# Mutations at a nanobody's interface with a glycoside hydrolase

A helical glutamine stands out on the target, a glycoside hydrolase family protein from Pseudomonadota: in the starting model, both CDR1 and CDR3 of the nanobody binder form hydrogen bonds to it. All structures and binding outcomes here are computed, and none has been tested by experiment.

Target sequence: MKPGAIHFGTTEGVKVGDKTTPVRALIRLRADAAEKEVALRRCFGDVKLYQREWDAFVGLAHNAGATSVCMNNERTGPSTIVQRLQANDHKGACEAILLYDRAGQVNKPQDRCSHPDNRTCRGVWTDRQRLRAMCLGEPMP

Starting nanobody: DVQLVESGGGLVQPGGSLRLSCAASESISGILFIAWYRQGPGEQRELVAVILNAGIERYADSVKGRFTISRDNAKNMVYLLMSNLRPEDTAVYYCNRGKPFPWGQGTQVTVSS

Structure prediction before any mutation:
């Protein structure tokens, strides 16, 4: 059953869940990380990044989706991150992580996760600030 | 720095086709994206199509299904194949890497009967 089984060679599962087990969870987790890394490599090309920068953008992709890290929400052009990396502006690309401050429509300022009065997605904003700090090599907030 | 030179524009009848070329002075294999823009008379420059190094393509709604962007890293070329052209496609077409890179001279496309 599963469950669990399956993905990187060893397979197996039950609720047993009970049993399955750190090995299967680790394999599945590693596969998910590799998937995001592959997706970002497609849009970042051969850009040289410090490990901290790469880790921050991968973390952003896990939360916001690799497509939104690569392309803007208006669907025609590349993301601000990609544009700034093209211009060799790595610091600005890290700062652009803070642009990912929405969880839905923004009809008023308080709908942004970054707004101090936001009541629904402040955790998203906290995550973005931590990813930005990681990207820049600054102390984590 | 990589310079991009546009060519291939011309006068074409409605429904016709043209292929624009964007020739790079150096290798484009490390360039993350190159895009085609156009500017009609009295209009602001608008993005028409973009291609990323990995081959991801995106198009403005006004040209989807009619235009195809492609890149050939071995030849240092980016192309815009324009099909089923309409009078509203009349514009100067530019290829560019986005800010802060300079614009070229562009290539004029005129669609007129």
């Amino acid at each position: 059953m599963k469950p669990g089984a399956i993905h990187f060679g060893t397979t197996e599962g039950v609720k047993v869940g009970d049993k399955t087990t750190p090995v299967r969870a680790l394999i599945r987790l590693r596969a998910d990380a590799a998937e995001k890394e592959v997706a970002l490599r497609r849009c970042f090309g051969d850009v040289k990044l410090y490990q901290r920068e790469w880790d921050a953008f991968v973390g952003l992709a896990h939360n916001a989706g690799a497509t939104s890290v690569c392309m803007n929400n208006e669907r025609t052009g590349p993301s601000t991150i990609v544009q700034r990396l093209q211009a060799n502006d790595h610091k600005g690309a890290c700062e652009a992580i803070l642009l990912y401050d929405r969880a839905g429509q923004v009809n008023k300022p308080q709908d942004r996760c970054s707004h101090p009065d936001n009541r629904t997605c402040r955790g998203v904003w906290t995550d973005r600030q931590r990813l930005r700090a990681m990207c820049l090599g600054e102390p984590m907030p | 720095d990589v310079q991009l030179v546009e060519s291939g524009g011309g006068l074409v009848q409605p429904g016709g086709s043209l292929r624009l070329s964007c020739a790079a002075s150096e290798s484009i294999s490390g360039i993350l994206f190159i895009a085609w823009y156009r500017q009609g008379p009295g209009e602001q420059r608008e993005l028409v199509a973009v291609i990323l190094n990995a081959g991801i393509e995106r198009y403005a709604d006004s040209v989807k299904g009619r235009f195809t962007i492609s890149r050939d890293n071995a030849k240092n070329m980016v192309y815009l194949l324009m099909s089923n052209l309409r009078p509203e496609d009349t514009a100067v077409y530019y290829c560019n890497r986005g800010k802060p890179f300079p614009w070229g001279q562009g290539t004029q496309v005129t669609v007129s009967s």

That glutamine is target Gln86. Numbering is sequential along each chain and follows no antibody scheme. Each variant is built on and compared with the parent, the best design so far.

## Leucine 32 to tyrosine

Binder Leu32, in CDR1, packs against target Phe44, Val47, Val82, Leu85 and Gln86, and its backbone hydrogen-bonds to Gln86. Per the model, binding falls sharply with tyrosine. The variant finds no reliable pose, perhaps because this largely nonpolar pocket offers the hydroxyl no partner.

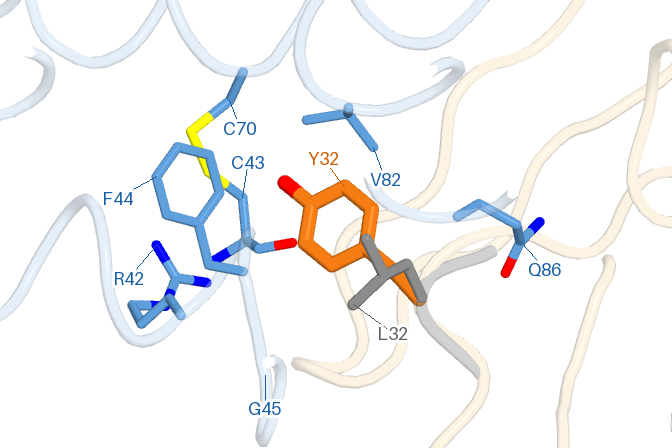
Leucine 32 (gray) to tyrosine (orange), overlaid on the parent's pose, with target residues including Phe44, Val82 and Gln86 in blue. Here and below, any dashes link polar atoms that lie close in one sampled model; a bond that most other predictions lack is treated as absent in the text.

## Leucine 52 to methionine

In CDR2, Leu52 rests on target Cys43 and Met71. Predicted binding goes up with methionine, and this variant becomes the parent. Met52 keeps target Met71 and exchanges Cys43 for Pro78; its flexible, unbranched chain may fit this nonpolar surface more easily.

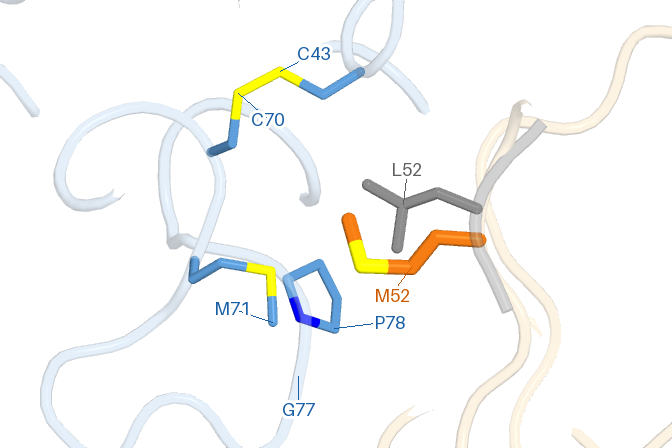
Leucine 52 to methionine, with target Cys43, Met71 and Pro78.

## Phenylalanine 33 to leucine and phenylalanine 101 to serine

Binder Phe33 covers target Pro78, Val82, Gln83 and Gln86, while Phe101 in CDR3 meets Gln86 and Ala87. Introducing leucine and serine is expected to lower binding greatly. No dependable pose emerges. Losing aromatic surface around target Gln86 is a plausible cause, though this variant cannot separate the two mutations.

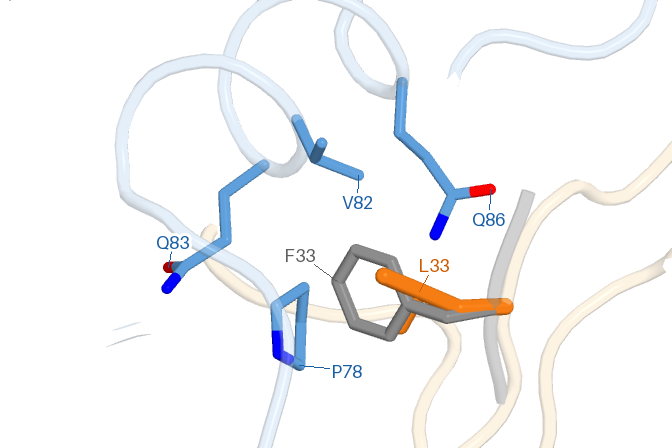
Phenylalanine 33 to leucine, overlaid on the parent's pose, with target Pro78, Val82, Gln83 and Gln86.

## Arginine 58 to tyrosine

Arg58 of CDR2 lies against target Met71 and Thr76. With tyrosine, modelled binding moves downward. The ring touches target Arg75 and Thr76 but leaves Met71, which may be the more valuable partner.

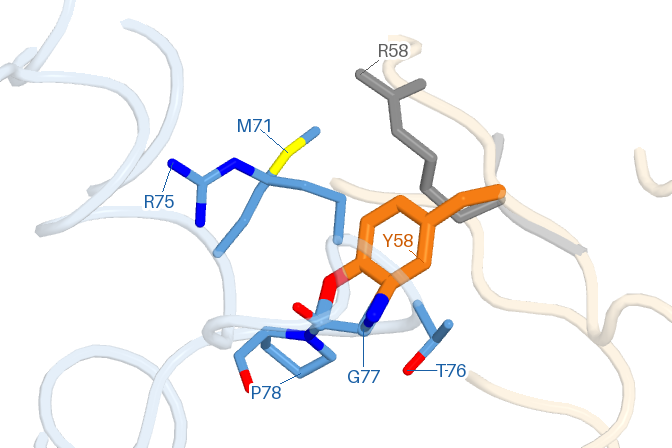
Arginine 58 to tyrosine, with target Met71, Arg75 and Thr76.

## Valine 50 to glutamate

Binder Val50 only grazes the target loop at Thr76, Gly77 and Pro78. The prediction for glutamate is a steep loss of binding. The model cannot place the variant with confidence, possibly because docking would bury a carboxylate with no countercharge.

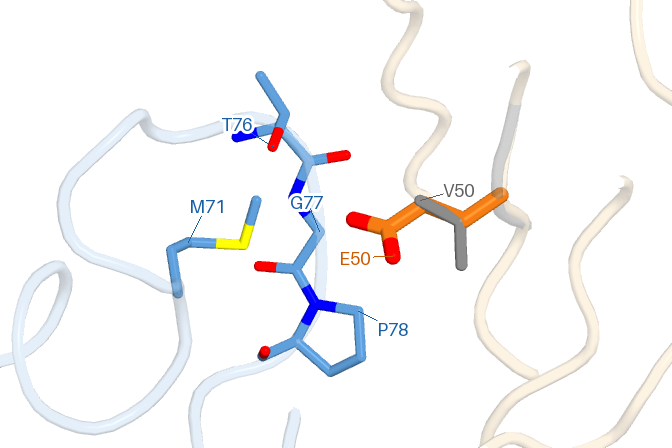
Valine 50 to glutamate, overlaid on the parent's pose, with target Met71, Thr76, Gly77 and Pro78.

## Isoleucine 56 to methionine and arginine 58 to asparagine

Ile56 of CDR2 brushes target Arg42, and Arg58 contacts Met71 and Thr76. Introducing methionine and asparagine is predicted to raise binding, and both are carried forward. Met56 bonds backbone to backbone with target Arg42 and packs on Cys43, Cys70 and Met71, while Asn58 retains Met71.

Binder Leu47 and Val50 gain packing too, although some contacts along target Gln83 to Ala87 lapse. CDR2 seems to settle more closely onto the sulfur-rich patch, but neither mutation can be credited alone.

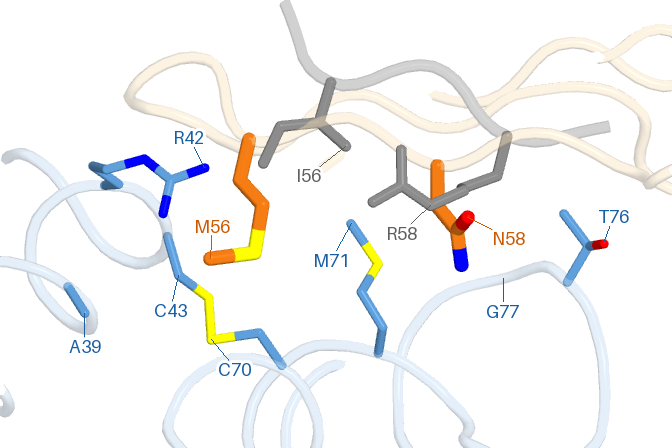
Isoleucine 56 to methionine and arginine 58 to asparagine, with target Arg42, Cys43, Cys70 and Met71.

## Arginine 97 to lysine

Arg97 of CDR3 hydrogen-bonds to target Gln86 through its backbone. Per the model, lysine moves binding neither up nor down, so the parent stays. Lys97 keeps the bond, which presumably needs no particular side chain, and adds packing on Gln86 without evident benefit.

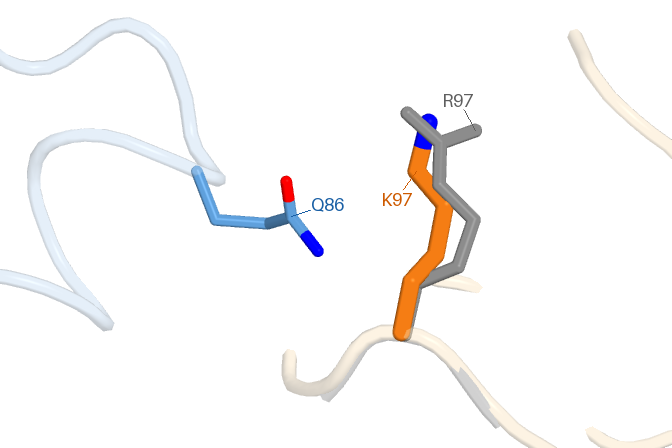
Arginine 97 to lysine, with target Gln86.

## Phenylalanine 33 to alanine and phenylalanine 101 to aspartate

Binder Phe33 now packs on target Pro78, Val82 and Gln86, whereas Phe101 hardly reaches Gln86. With alanine and aspartate, computed binding drops heavily, and no trustworthy pose remains. Suspicion falls on losing the more engaged Phe33, although the new charge could also contribute.

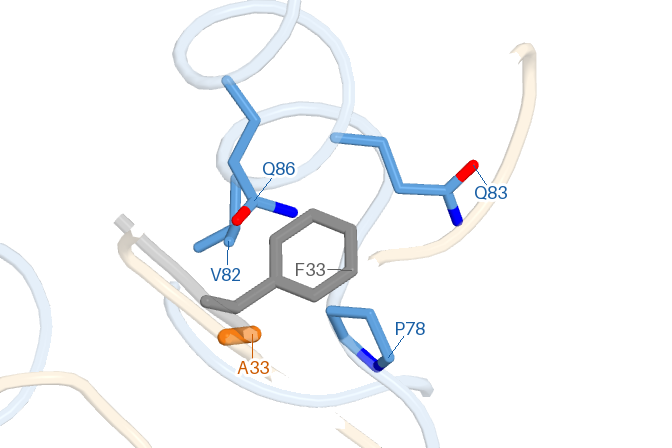
Phenylalanine 33 to alanine, with target Pro78, Val82, Gln83 and Gln86.

## Asparagine 53 to serine

Asn53 of CDR2 packs on target Phe44, Gly45 and Val47 and hydrogen-bonds to the backbones of Cys43 and Asp46. Introducing serine is expected to lower binding. Ser53 bonds to the target Arg42 backbone instead, and binder Met56 loses its hold on Arg42 and Cys43. The longer amide probably keeps CDR2 aligned with the target.

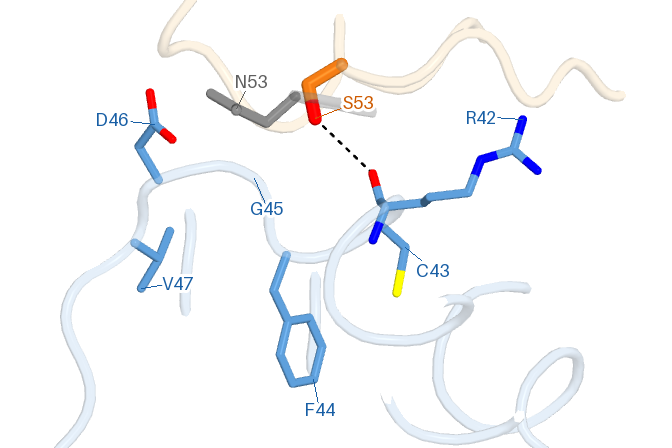
Asparagine 53 to serine, with target Arg42 through Val47.

## Alanine 54 to glycine

Binder Ala54 leans on target Arg42. Modelled binding moves upward with glycine, making this variant the parent. Gly54 takes over from Asn53 the backbone bond to target Cys43, while binder Ala60 loses one to Thr76. Glycine's conformational freedom may let the turn meet the helix end with less strain.

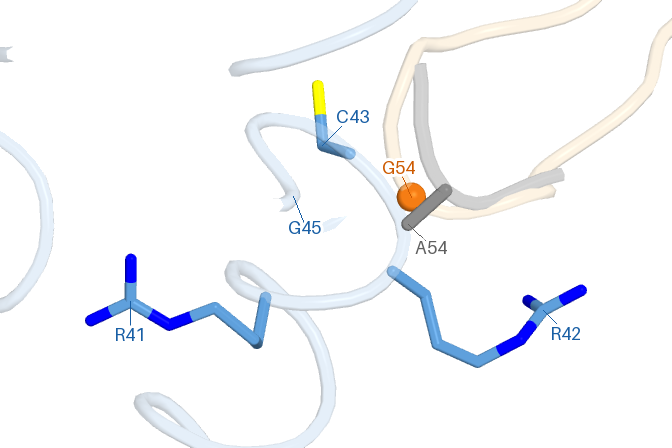
Alanine 54 to glycine, with target Arg41, Arg42, Cys43 and Gly45.

## Glycine 55 to arginine

Gly55 of CDR2 pairs its backbone with that of target Arg42. Predicted binding stays put with arginine, and the mutation is not kept. Arg55 makes the same bond and nothing more, suggesting that its side chain points into solvent.

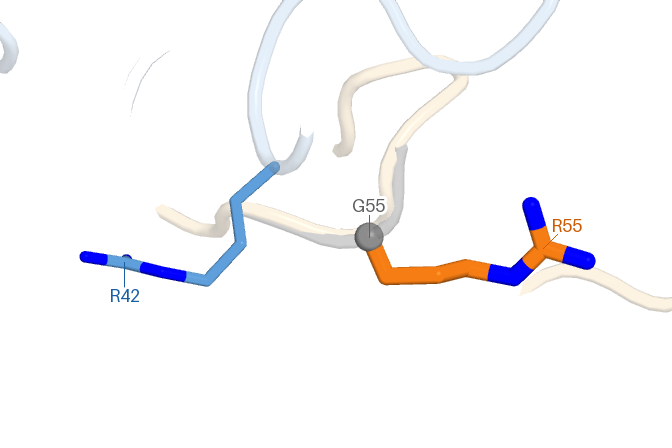
Glycine 55 to arginine, with target Arg42.

## Leucine 32 to tryptophan and methionine 52 to leucine

Binder Leu32 sits among target Phe44, Val47, Val82 and Leu85, and Met52 now touches Cys43, Cys70, Met71 and Val82. Introducing tryptophan and leucine is predicted to leave binding intact, and the parent stands. Trp32 gains target Leu49 and Gln86, while both new residues lose Val82. The pocket evidently admits a large ring, though opposing effects of the two mutations could cancel.

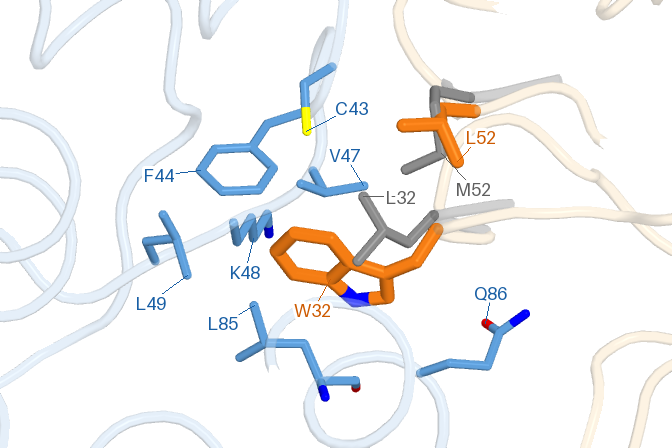
Leucine 32 to tryptophan and methionine 52 to leucine, with target Cys43, Phe44, Val47, Leu49 and Leu85.

## Arginine 97 to lysine in the Gly54 parent

Here binder Arg97 both packs on target Gln86 and bonds to it through the backbone. Per the model, lysine again leaves binding about level, and arginine stays. Both contacts persist, as suits two long, basic side chains, and binder Ala60 regains its bond to target Thr76.

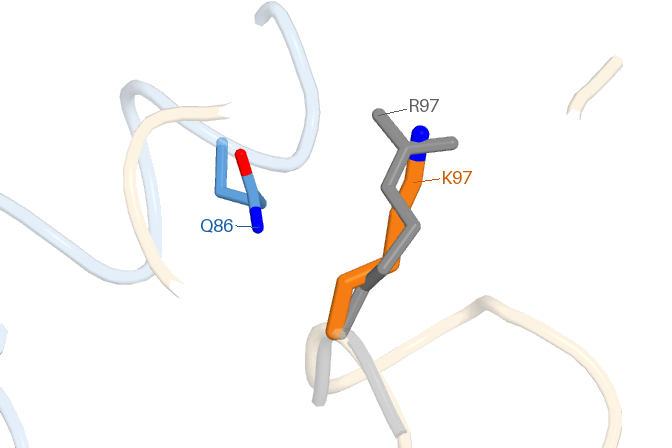
Arginine 97 to lysine, with target Gln86.

## Tyrosine 59 to phenylalanine and arginine 97 to glycine

Binder Tyr59 skims target Thr76, and Arg97 engages Gln86. For phenylalanine and glycine together, predicted binding holds steady, and neither is adopted. Phe59 makes a backbone hydrogen bond to target Thr76. Gly97 loses the packing but keeps the bond to Gln86, so the main chain appears to be what counts there.

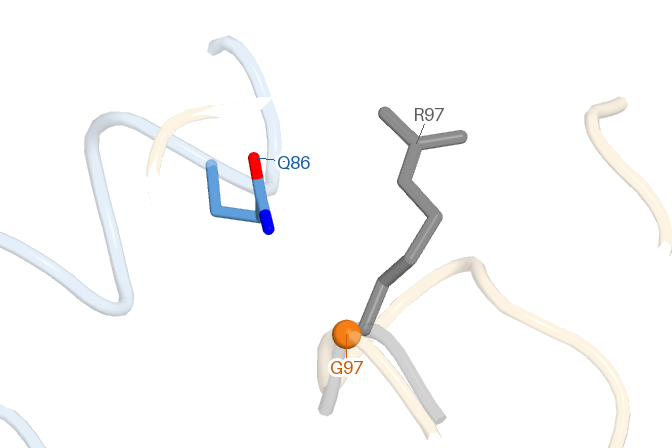
Arginine 97 to glycine, with target Gln86.

## Methionine 52 to leucine and phenylalanine 101 to glycine

Binder Met52 spans target Cys43, Cys70, Met71 and Val82, and Phe101 touches Gln86. Introducing leucine and glycine is expected to preserve binding, leaving the parent in place. Leu52 keeps target Cys43 and Met71, while Gly101 makes no lasting contact.

The ring at 101 thus seems dispensable, which points to Phe33 in the earlier paired losses. Methionine's advantage at 52 may have faded with the remodelling of CDR2.

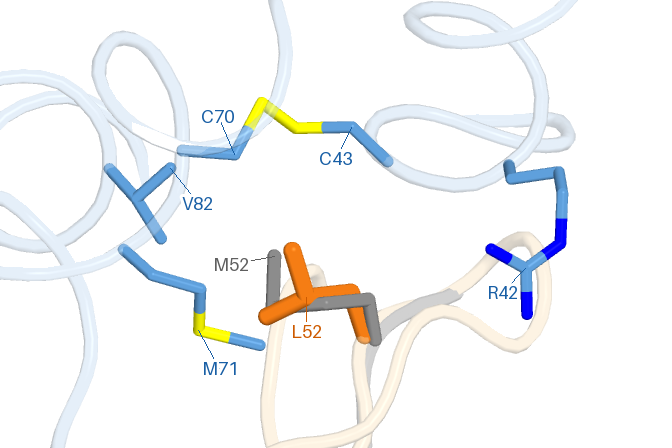
Methionine 52 to leucine, with target Cys43, Cys70, Met71 and Val82.

## Leucine 32 to phenylalanine

Binder Leu32 occupies the pocket of target Phe44, Val47, Val82 and Leu85. With phenylalanine, modelled binding barely moves, and leucine is retained. Phe32 keeps those contacts and adds target Leu49 and Gln86. This implicates tyrosine's hydroxyl more than its bulk, although tyrosine was tried in an earlier parent.

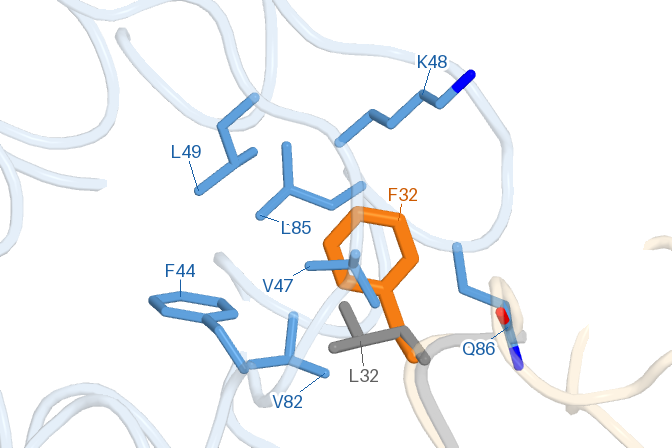
Leucine 32 to phenylalanine, with target Phe44, Val47, Leu49, Val82 and Leu85.

## Glycine 30 to asparagine

Gly30 of CDR1 makes only glancing contact with target Val47. The prediction for asparagine is essentially unchanged binding, so the parent remains. Asn30 is just as peripheral, probably too far out to matter.

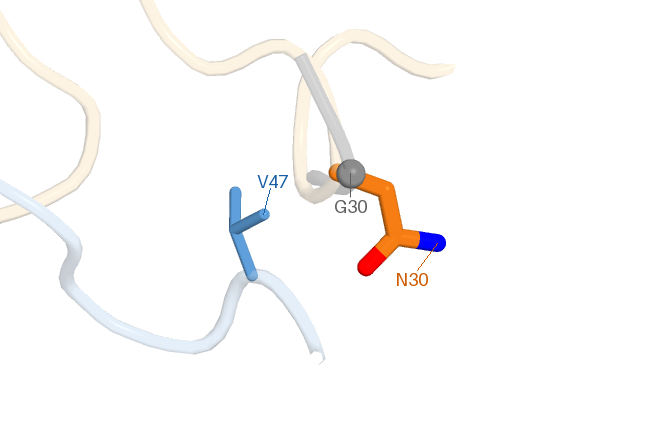
Glycine 30 to asparagine, with target Val47.

## Glycine 55 to aspartate

Binder Gly55 supplies a backbone bond to target Arg42. Introducing aspartate is predicted to lower binding. Asp55 makes no stable contact despite the nearby arginine, and binder Val50, Met52 and Asn53 lose packing on target Met71, Cys43 and Phe44, respectively. Since arginine was tolerated here, size is an unlikely cause; a carboxylate close to the main chain may disturb the turn.

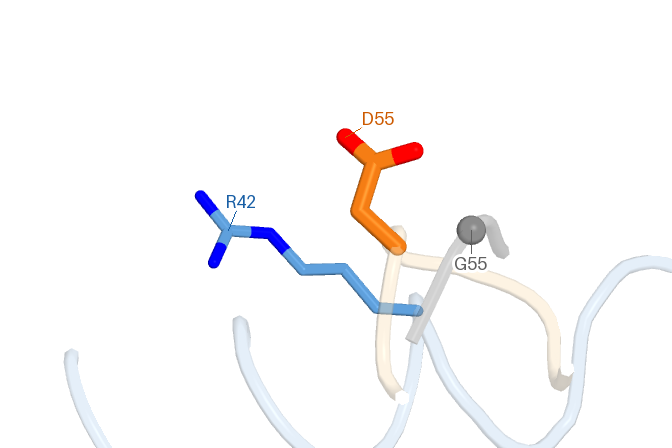
Glycine 55 to aspartate, with target Arg42.

## What the target asks of a binder

The best design is the Gly54 parent, which carries Met52, Gly54, Met56 and Asn58. Its modelled interface is confident, and its predicted binding is far better than that of the start.

Final nanobody: DVQLVESGGGLVQPGGSLRLSCAASESISGILFIAWYRQGPGEQRELVAVIMNGGMENYADSVKGRFTISRDNAKNMVYLLMSNLRPEDTAVYYCNRGKPFPWGQGTQVTVSS

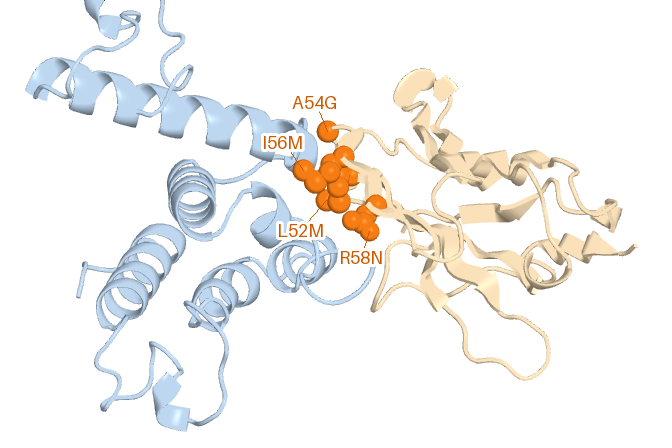
The final complex, with the target pale blue, the binder pale orange and side chains that differ from the start as orange spheres.

In CDR1, the predictions favor a hydrophobic residue at 32 for the pocket around target Phe44 and Leu85: leucine, phenylalanine and apparently tryptophan all serve. They also favor keeping Phe33 over target Pro78 and Val82, though it was never mutated alone. Binder positions 32, 33 and 97 hold target Gln86 through their backbones, and the side chains at 30, 97 and 101 seem to matter little.

In CDR2, they favor flexible nonpolar side chains on target Cys43, Cys70 and Met71, with methionine at 52 (or leucine, in the later parent) and Met56 paired with Asn58. Asn53 should remain against the target loop at Gly45 to Val47, and glycine at 54 suits a turn whose backbone bonds to target Arg42 and Cys43. The predictions disfavor tyrosine at 32 or 58, serine at 53, acidic residues at 50 or 55, and the loss of both phenylalanines at 33 and 101.